# Fitting a minibinder to a Parapedobacter epimerase

An exposed patch of leucine, isoleucine, proline and phenylalanine, bordered by lysine and arginine, poses a double problem: a binder must cover the oily surface while accommodating the charges and backbone groups beside it. This patch belongs to a nucleoside-diphosphate-sugar epimerase from Parapedobacter.

Target sequence: MKVLIAGLNNYLARNIAVCLSEENHQVTCLIRNSKFFYKHVPEKYGITILEGDLFKGALPSGLDKDTRVAFYFNQSPVNEIDIRLEMELIALQKYIRALKATDCRHLIYVTKLADDNVNTIKDYLHRSGLDYTVVRISNIVGKGSALMNILSGLAKRKLVILPKEFATSRCQPIHLLDVCAYLNNIVLDANTYGKVFDVGGPEVMTYKEVFERYMDVAKLKKKVLALPGLNRPLSLFLSRYIYKFEQDVSAAFIVYMRKDLVAVNNGLSKLYPVIKLAPFNTAIRYALGMQQTMSSNG

Starting minibinder: SSSDDVKKDLKPEDLEELAEVMLEFFKARSPDKSVEKLAELFRKQLKSWGFSDKQIEFMLKQFEKFEEKLQ

Modelled complex:
């Protein structure tokens, strides 16, 4: 079926575009910069590109009238979701207005579990007159995800120096392909209309436990020193000068230590019991490219 | 895995690395402070983190060595 995706600056959005194309959907992506998209997604997937900017200017004229389902991925850096809320709502409203000229029946809004603006987003979606679903997703385990880039960056050091909050803040990491399976099943599912779903993997862990399990799977041994008292200044310093994280990874690193990212209401597992969530170690092996050895689950 | 257990397992090369990282951190936060003032801040911080006196003295010695190299 015809699917439109916006928010391709989001890592997950680019991977969902590929997943839906592999499920034989006709995928169109609304993108500000096609060069950036093809840097991450091969042309062989047959994804149609429409260049346009939801934040500025007019929308492109090439929107397919027979579009049936639309995705909107929140593009705000995880540490700036609140600051950028009004810009995001302007973009969302412009997107909804364009969708109203199509056969679109379902709008799926995807954001991060750290996003506390769900009620405001629901109000805008409700006023659209479209059937809508909101999904908030915990840390993603996948090649090139923010979590994986943090873990690999930490692992470059012999002594891993971290703020204490890295050892106490909890998350519920989910395999990228399990997210893809959930989002594919949500498409035109009336049981999801008007609802918000928090999505996480099968295991709740601290970020220190996540790193320890990552090291075990990757056959690495590093010492971890978690230091209290200087959380934000130390986090910023470590990110910029020691681990040298890119901007989106740095944003994730800082946010992870401020709040638990645990999916309290895991209603999608009840709706889709056929989807068996991958154990954390299995998801890590996949992200590291160890698929040839996956016949022995860890 | 408590932070106390990790501190017991820190080898001299680990303490040297921590001293380097913390020197850079304190210099970034307080670029105008003397080496003596930075060492005082580092000692206070190490005590608050629960390092032993032996570990603190070792790291302060490394802290002074690294500062001399930056001259």
């Amino acid at each position: 079926m015809k699917v439109l995706i916006a928010g391709l600056n989001n890592y997950l959005a680019r991977n969902i575009a590929v997943c839906l194309s592999e499920e034989n959907h006709q995928v169109t992506c609304l993108i500000r910069n096609s060069k950036f998209f093809y840097k991450h997604v091969p042309e062989k997937y047959g994804i149609t590109i429409l260049e346009g900017d939801l934040f500025k200017g007019a929308l492109p004229s090439g929107l397919d009238k027979d579009t049936r389902v639309a995705f909107y991925f929140n593009q705000s850096p995880v540490n700036e979701i609140d600051i950028r809320l009004e810009m995001e709502l302007i973009a969302l409203q412009k997107y909804i207005r364009a969708l109203k000229a199509t056969d679109c029946r379902h709008l799926i809004y995807v954001t991060k579990l750290a996003d506390d603006n769900v009620n405001t987003i629901k109000d805008y979606l409700h006023r659209s007159g479209l059937d809508y679903t909101v999904v908030r997703i915990s840390n993603i385990v996948g090649k090139g995800s923010a979590l994986m880039n943090i873990l690999s960056g930490l692992a470059k050091r012999k002594l891993v120096i971290l703020p204490k909050e890295f050892a106490t803040s909890r998350c519920q990491p989910i395999h990228l392909l399990d997210v893809c399976a959930y989002l594919n099943n949500i498409v035109l599912d009336a049981n999801t209309y008007g609802k918000v779903f928090d999505v996480g993997g099968p295991e709740v862990m601290t970020y220190k436990e996540v790193f320890e399990r990552y090291m075990d799977v990757a056959k690495l041994k590093k010492k971890v020193l978690a230091l209290p008292g200087l959380n934000r200044p130390l986090s910023l310093f470590l990110s910029r000068y020691i681990y040298k994280f890119e901007q989106d990874v740095s944003a994730a690193f800082i946010v992870y230590m401020r709040k638990d990212l645990v999916a309290v209401n895991n209603g999608l597992s009840k709706l889709y019991p056929v989807i068996k969530l991958a154990p954390f170690n299995t998801a890590i092996r996949y992200a590291l490219g160890m698929q040839q050895t996956m016949s022995s689950n860890g | 895995s408590s932070s106390d257990d990790v501190k017991k397992d820190l080898k001299p090369e680990d303490l040297e690395e921590l001293a380097e990282v913390m020197l850079e951190f304190f210099k970034a936060r307080s670029p105008d402070k003397s080496v003596e003032k930075l060492a005082e801040l580092f000692r206070k911080q190490l005590k608050s983190w629960g390092f032993s006196d032996k570990q603190i003295e070792f790291m302060l010695k490394q802290f002074e060595k690294f500062e001399e190299k930056l001259q």

All structures and outcomes here come from computation, not experiment. Residues numbered up to 71 are the binder's, and higher numbers are the target's. Each mutant is made from, and compared with, the best design so far.

## Helix 2 and the hydrophobic patch

Problem: E24 rests against target F237, and F51 against L225. How would E24V with F51V change the interaction?

Solution: It would greatly weaken the predicted interaction. No reliable bound arrangement emerges; valine may be too short at either position.

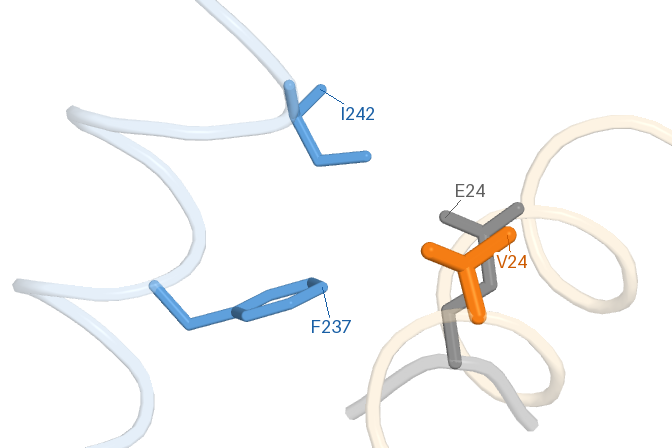
E24V near F237 and I242, with the old side chain gray, the new one orange and target residues blue. Only one of the repeated predictions is pictured each time, with dashes for its possible hydrogen bonds; the discussion ignores those that don't recur across predictions.

Problem: L10 grazes L159 and K223, while F25 nestles among L230, P233, L234 and F237. Is complex formation favored by L10Q with F25K?

Solution: It is strongly disfavored in the prediction, which leaves the binder's placement uncertain. A charge amid nonpolar side chains is probably costly, though Q10 may contribute.

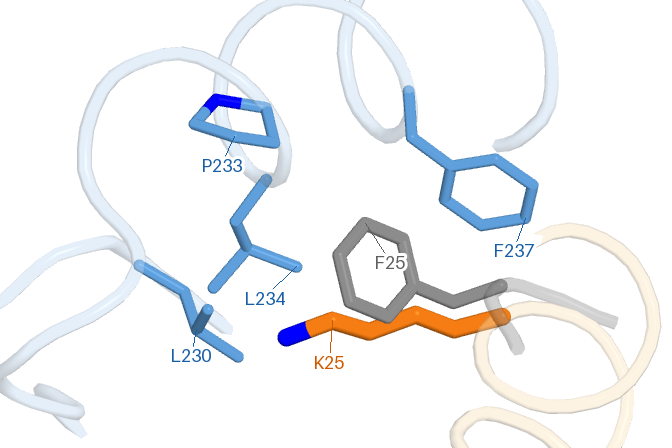
F25K, overlaid on the earlier design's pose, with L230, P233, L234 and F237.

Problem: S1 makes a backbone hydrogen bond to K208, and F25 covers the patch around L234. With S1M and F25A, would binding remain the same?

Solution: No, predicted binding would fall sharply. M1 keeps the bond, but A25 reaches only F237, and F51 leaves L225. Lost nonpolar coverage is the likely cause.

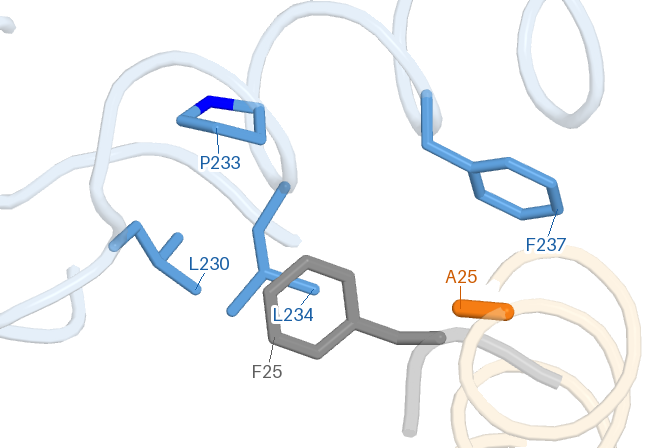
F25A with L230, P233, L234 and F237.

## Helix 3 and the target loop

Problem: K11 brushes K223. W49 lies against L227, P228 and L230 and hydrogen-bonds to the P228 backbone. Is the K11Y, W49L mutant a weaker or stronger partner?

Solution: Much weaker, by prediction, with no dependable docking. Leucine lacks tryptophan's broad ring and NH donor, which may explain this, although Y11 could share the blame.

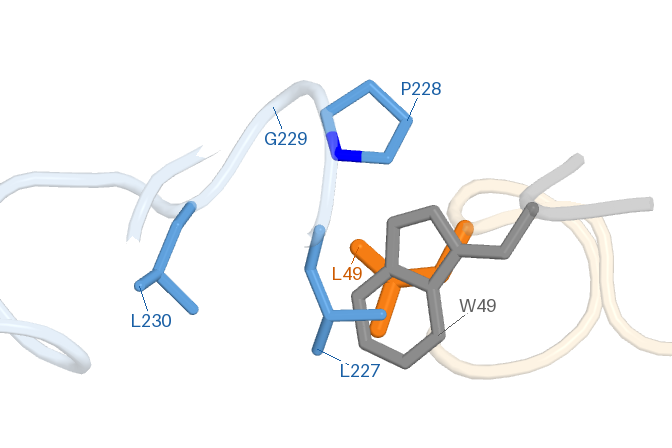
W49L with L227, P228, G229 and L230.

Problem: R29 leans on P233, and W49 grips the P228 loop. How would R29A with W49M change the interaction?

Solution: It would weaken it in the model. M49 retains L227 and L230 but loses P228, A29 has no lasting contact, and the S1 bond disappears. A new hydrogen bond from Q45 to the G229 backbone apparently cannot compensate.

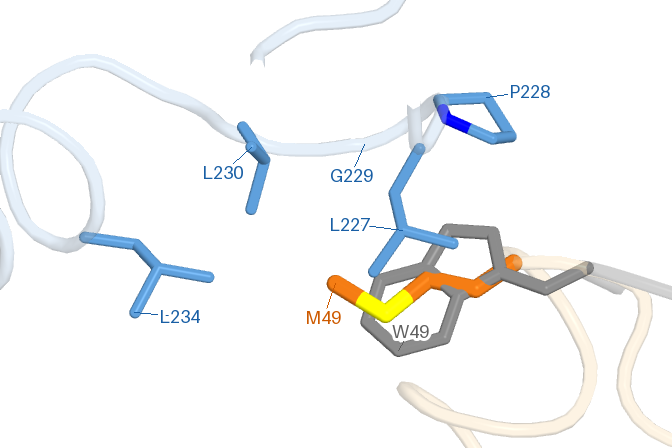
W49M with L227, P228, G229, L230 and L234.

Problem: L10 skims L159 and K223, and Q45 sits against L230. Do L10Q and Q45R favor complex formation?

Solution: They are predicted to disfavor it heavily, leaving no trustworthy pose. Arginine may suit the leucine surface poorly, but L10Q recurs from an earlier large loss and could be responsible.

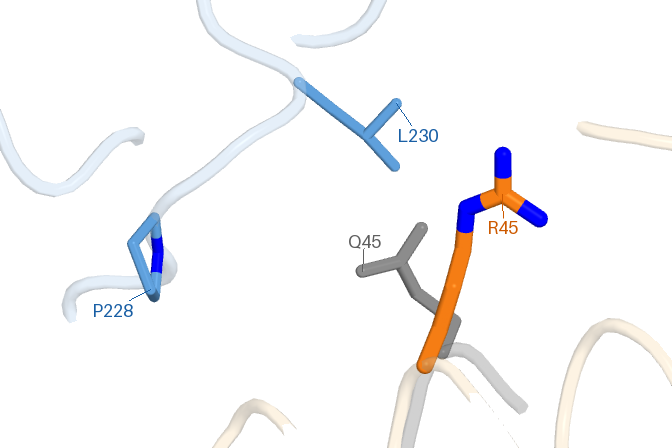
Q45R, overlaid on the earlier design's pose, with P228 and L230.

## The margins of the interface

Problem: S3 only brushes A226, and E24 contacts F237. If S3L and E24Q were the only differences, would binding remain the same?

Solution: No, it is predicted to increase, and this mutant becomes the best design so far. L3 settles against L225 and P228, while Q24 keeps F237. Added nonpolar contact and removal of a charge beside an aromatic ring could both help.

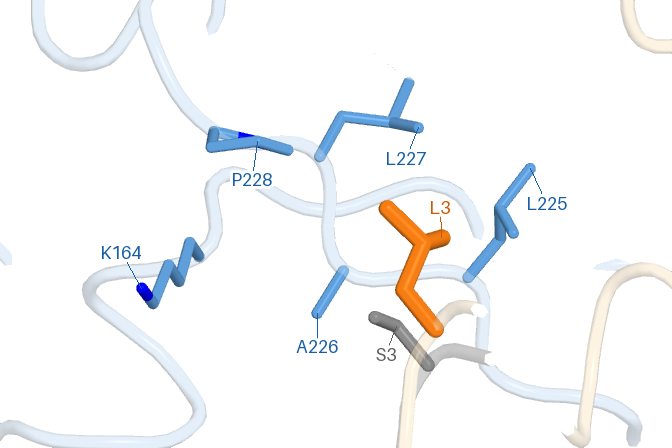
S3L with K164, L225, A226, L227 and P228.

Problem: K11 lightly touches K223, and L60 in helix 4 has no persistent target contact. Is the K11T, L60I mutant a weaker or stronger partner?

Solution: Stronger, the model suggests, so both substitutions join S3L and E24Q in the best design so far. T11 still just grazes K223 and I60 makes no lasting contact, so contacts do not explain the gain. Relief of lysine–lysine repulsion is one possibility.

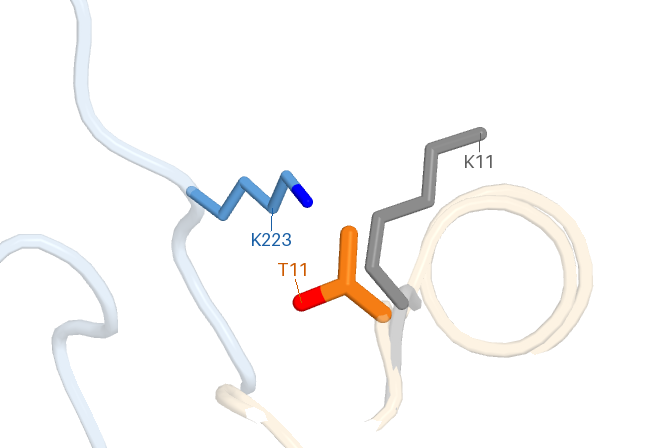
K11T beside K223.

## Helix 2 and the loop before it

Problem: F25 spans L230, P233, L234 and F237, and R29 meets P233. How would F25Y with R29Y change the interaction?

Solution: It would weaken the computed interaction. Yet Y25 keeps the same neighbors, and Y29 adds F237 and a hydrogen bond to the P233 backbone. The contacts give no explanation, though a hydroxyl at 25 may be costly to shield from water.

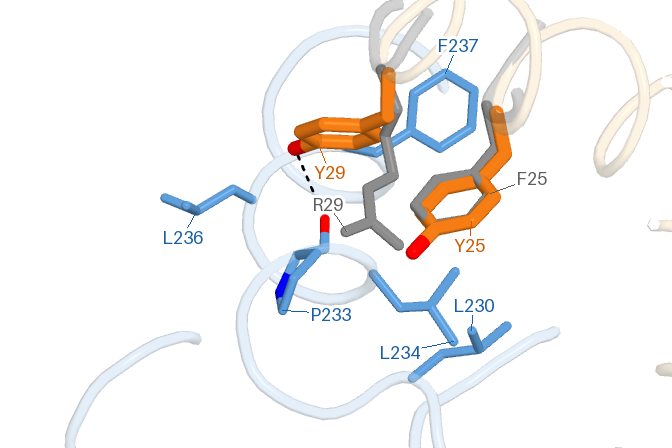
F25Y and R29Y with L230, P233, L234, L236 and F237.

Problem: E17 forms a salt bridge with R157, and A28 touches F237. Is complex formation favored by E17P with A28G?

Solution: It is markedly disfavored in the prediction. Both contacts vanish, and since proline and glycine tend to destabilize helices, helix 2 itself may suffer.

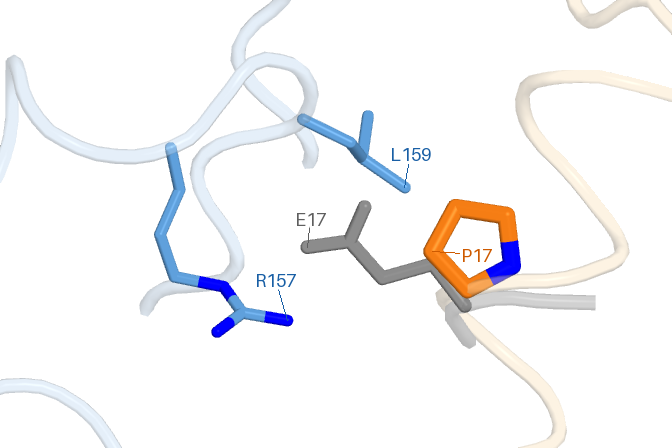
E17P with R157 and L159.

Problem: L10 grazes L159 and K223, while D14 forms a salt bridge with K223. With L10F and D14Y, would binding remain the same?

Solution: No, predicted binding would drop steeply. F10 contacts L159 and L225, and Y14 contacts K158, L159 and K223. However, the salt bridge goes, as do the backbone hydrogen bonds from S1 to K208 and D9 to K223. Extra packing seems a poor exchange for these anchors.

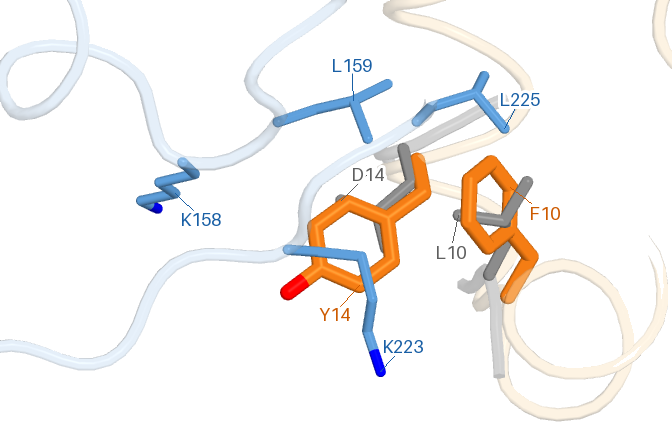
D14Y and L10F with K158, L159, K223 and L225.

Problem: L18 fits against I161 and L225, and F25 against the patch around L234. Is the L18V, F25Y mutant a weaker or stronger partner?

Solution: Weaker, by prediction. V18 only skims L159, I161 and L225, while Y25 hydrogen-bonds to N231 but gives up L230. Looser packing at either position could be the cause.

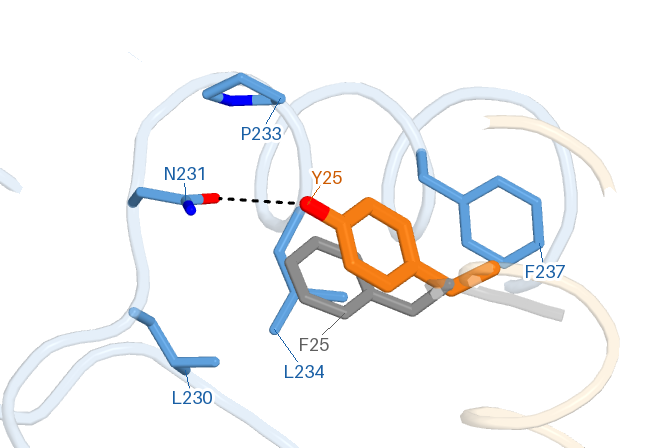
F25Y with L230, N231, P233, L234 and F237.

Problem: L10 brushes L159 and K223, and Q24 rests on F237. How would L10I with Q24Y change the interaction?

Solution: It would greatly weaken it in the model. Y24 keeps F237, but I10 loses touch with the target and the S1 bond disappears. The change at 10 may shift the binder's first segment, though Y24 cannot be excluded.

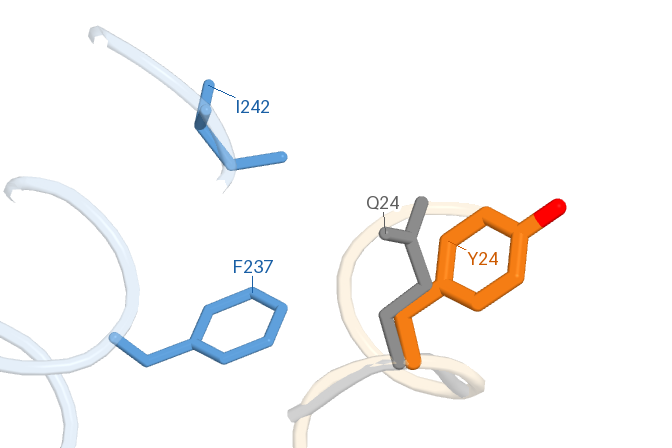
Q24Y with F237 and I242.

Problem: F25 covers L230, P233, L234 and F237, while E64 makes no regular target contact. Do F25Y and E64K favor complex formation?

Solution: They are predicted to disfavor it. Y25 loses L230 and L18 loses L225, although M22 and W49 gain L234 and F51 regains L225. Tyrosine at 25 again accompanies a loss, suggesting that its hydroxyl is unwelcome, but it is never tested alone.

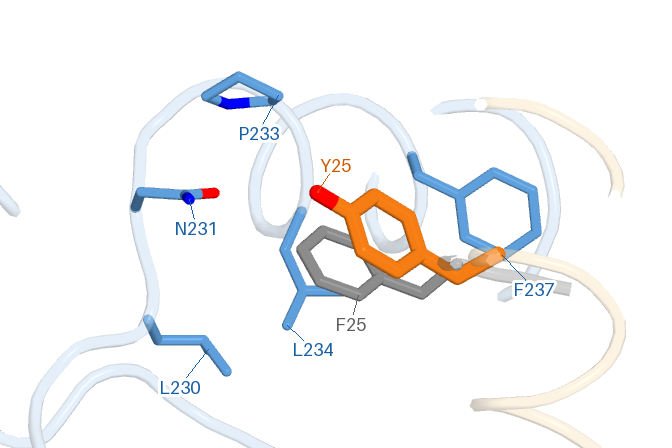
F25Y with L230, N231, P233, L234 and F237.

## Along the target's strands and adjoining loop

Problem: R29 touches P233, and W49 contacts L227, P228 and L230 while hydrogen-bonding to the P228 backbone. With R29M and W49F, would binding remain the same?

Solution: No, it is expected to decrease. M29 preserves its contact, but F49 loses L230 and the hydrogen bond. An aromatic ring alone appears insufficient here.

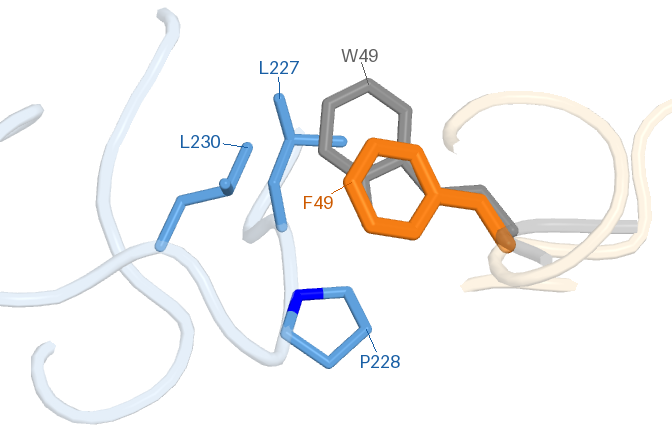
W49F with L227, P228 and L230.

Problem: L10 skims L159 and K223, and D14 pairs with the charge of K223. Is the L10M, D14S mutant a weaker or stronger partner?

Solution: Far weaker, the model indicates. M10 lies against L159 and L225, but S14 merely brushes L159, and both the salt bridge and the D9 backbone bond disappear. Losing the hold on K223 again seems expensive.

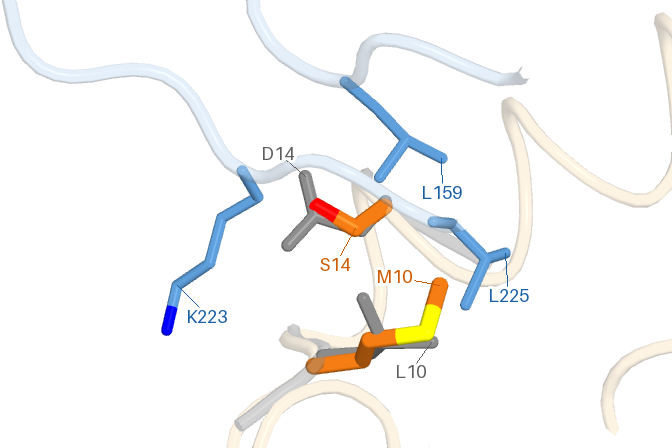
L10M and D14S with L159, K223 and L225.

Problem: V6 grazes V224 and L225, and L18 fits against I161 and L225. How would V6P with L18V change the interaction?

Solution: It would weaken the predicted interaction. P6 sits more firmly on V224 and L225, but V18 makes only glancing contacts, L3 leaves L225 and the S1 bond is lost. Valine is probably too short, and proline may distort helix 1.

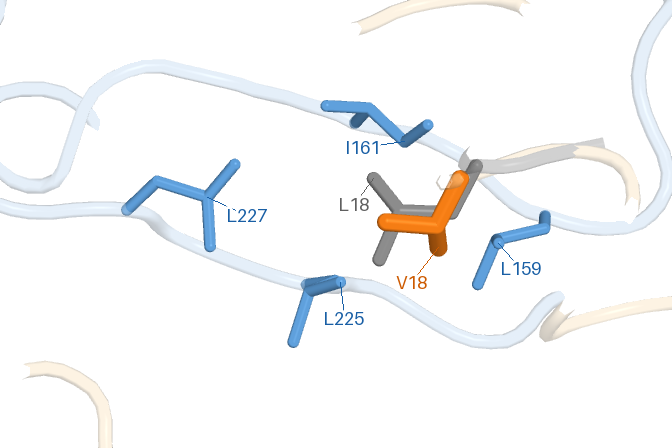
L18V with L159, I161, L225 and L227.

## What the target asks of a binder

The best design overall carries S3L, K11T, E24Q and L60I. It is predicted to bind far better than the start, with a confidently modelled interface.

Final sequence: SSLDDVKKDLTPEDLEELAEVMLQFFKARSPDKSVEKLAELFRKQLKSWGFSDKQIEFMIKQFEKFEEKLQ

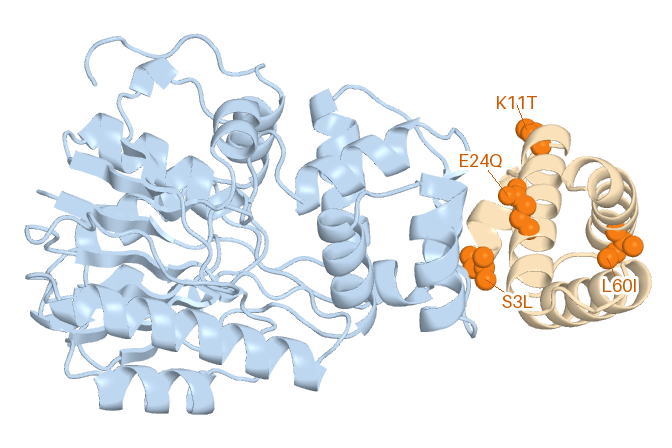
The final complex, with the target pale blue, the binder pale orange and side chains that differ from the start as orange spheres.

Because substitutions come in pairs, individual preferences are inferences. The predictions favor a nonpolar center: F25 over L230, P233, L234 and F237, L18 against I161 and L225, and L3 on L225. W49 supplies both a broad ring and a hydrogen bond to the P228 backbone. V21, Q24, A28, R29 and Q45 complete the packing.

At the rim, they favor acidic side chains at 14 and 17, facing K223 and R157, and intact backbone bonds from S1 and D9. They also favor keeping L10 despite its light contact, since every mutant replacing it fares far worse.

They argue against charge, a hydroxyl or a small side chain at 25, shorter residues at 18 or 49, proline or glycine in the contacting helices, and new packing gained at the cost of the polar anchors.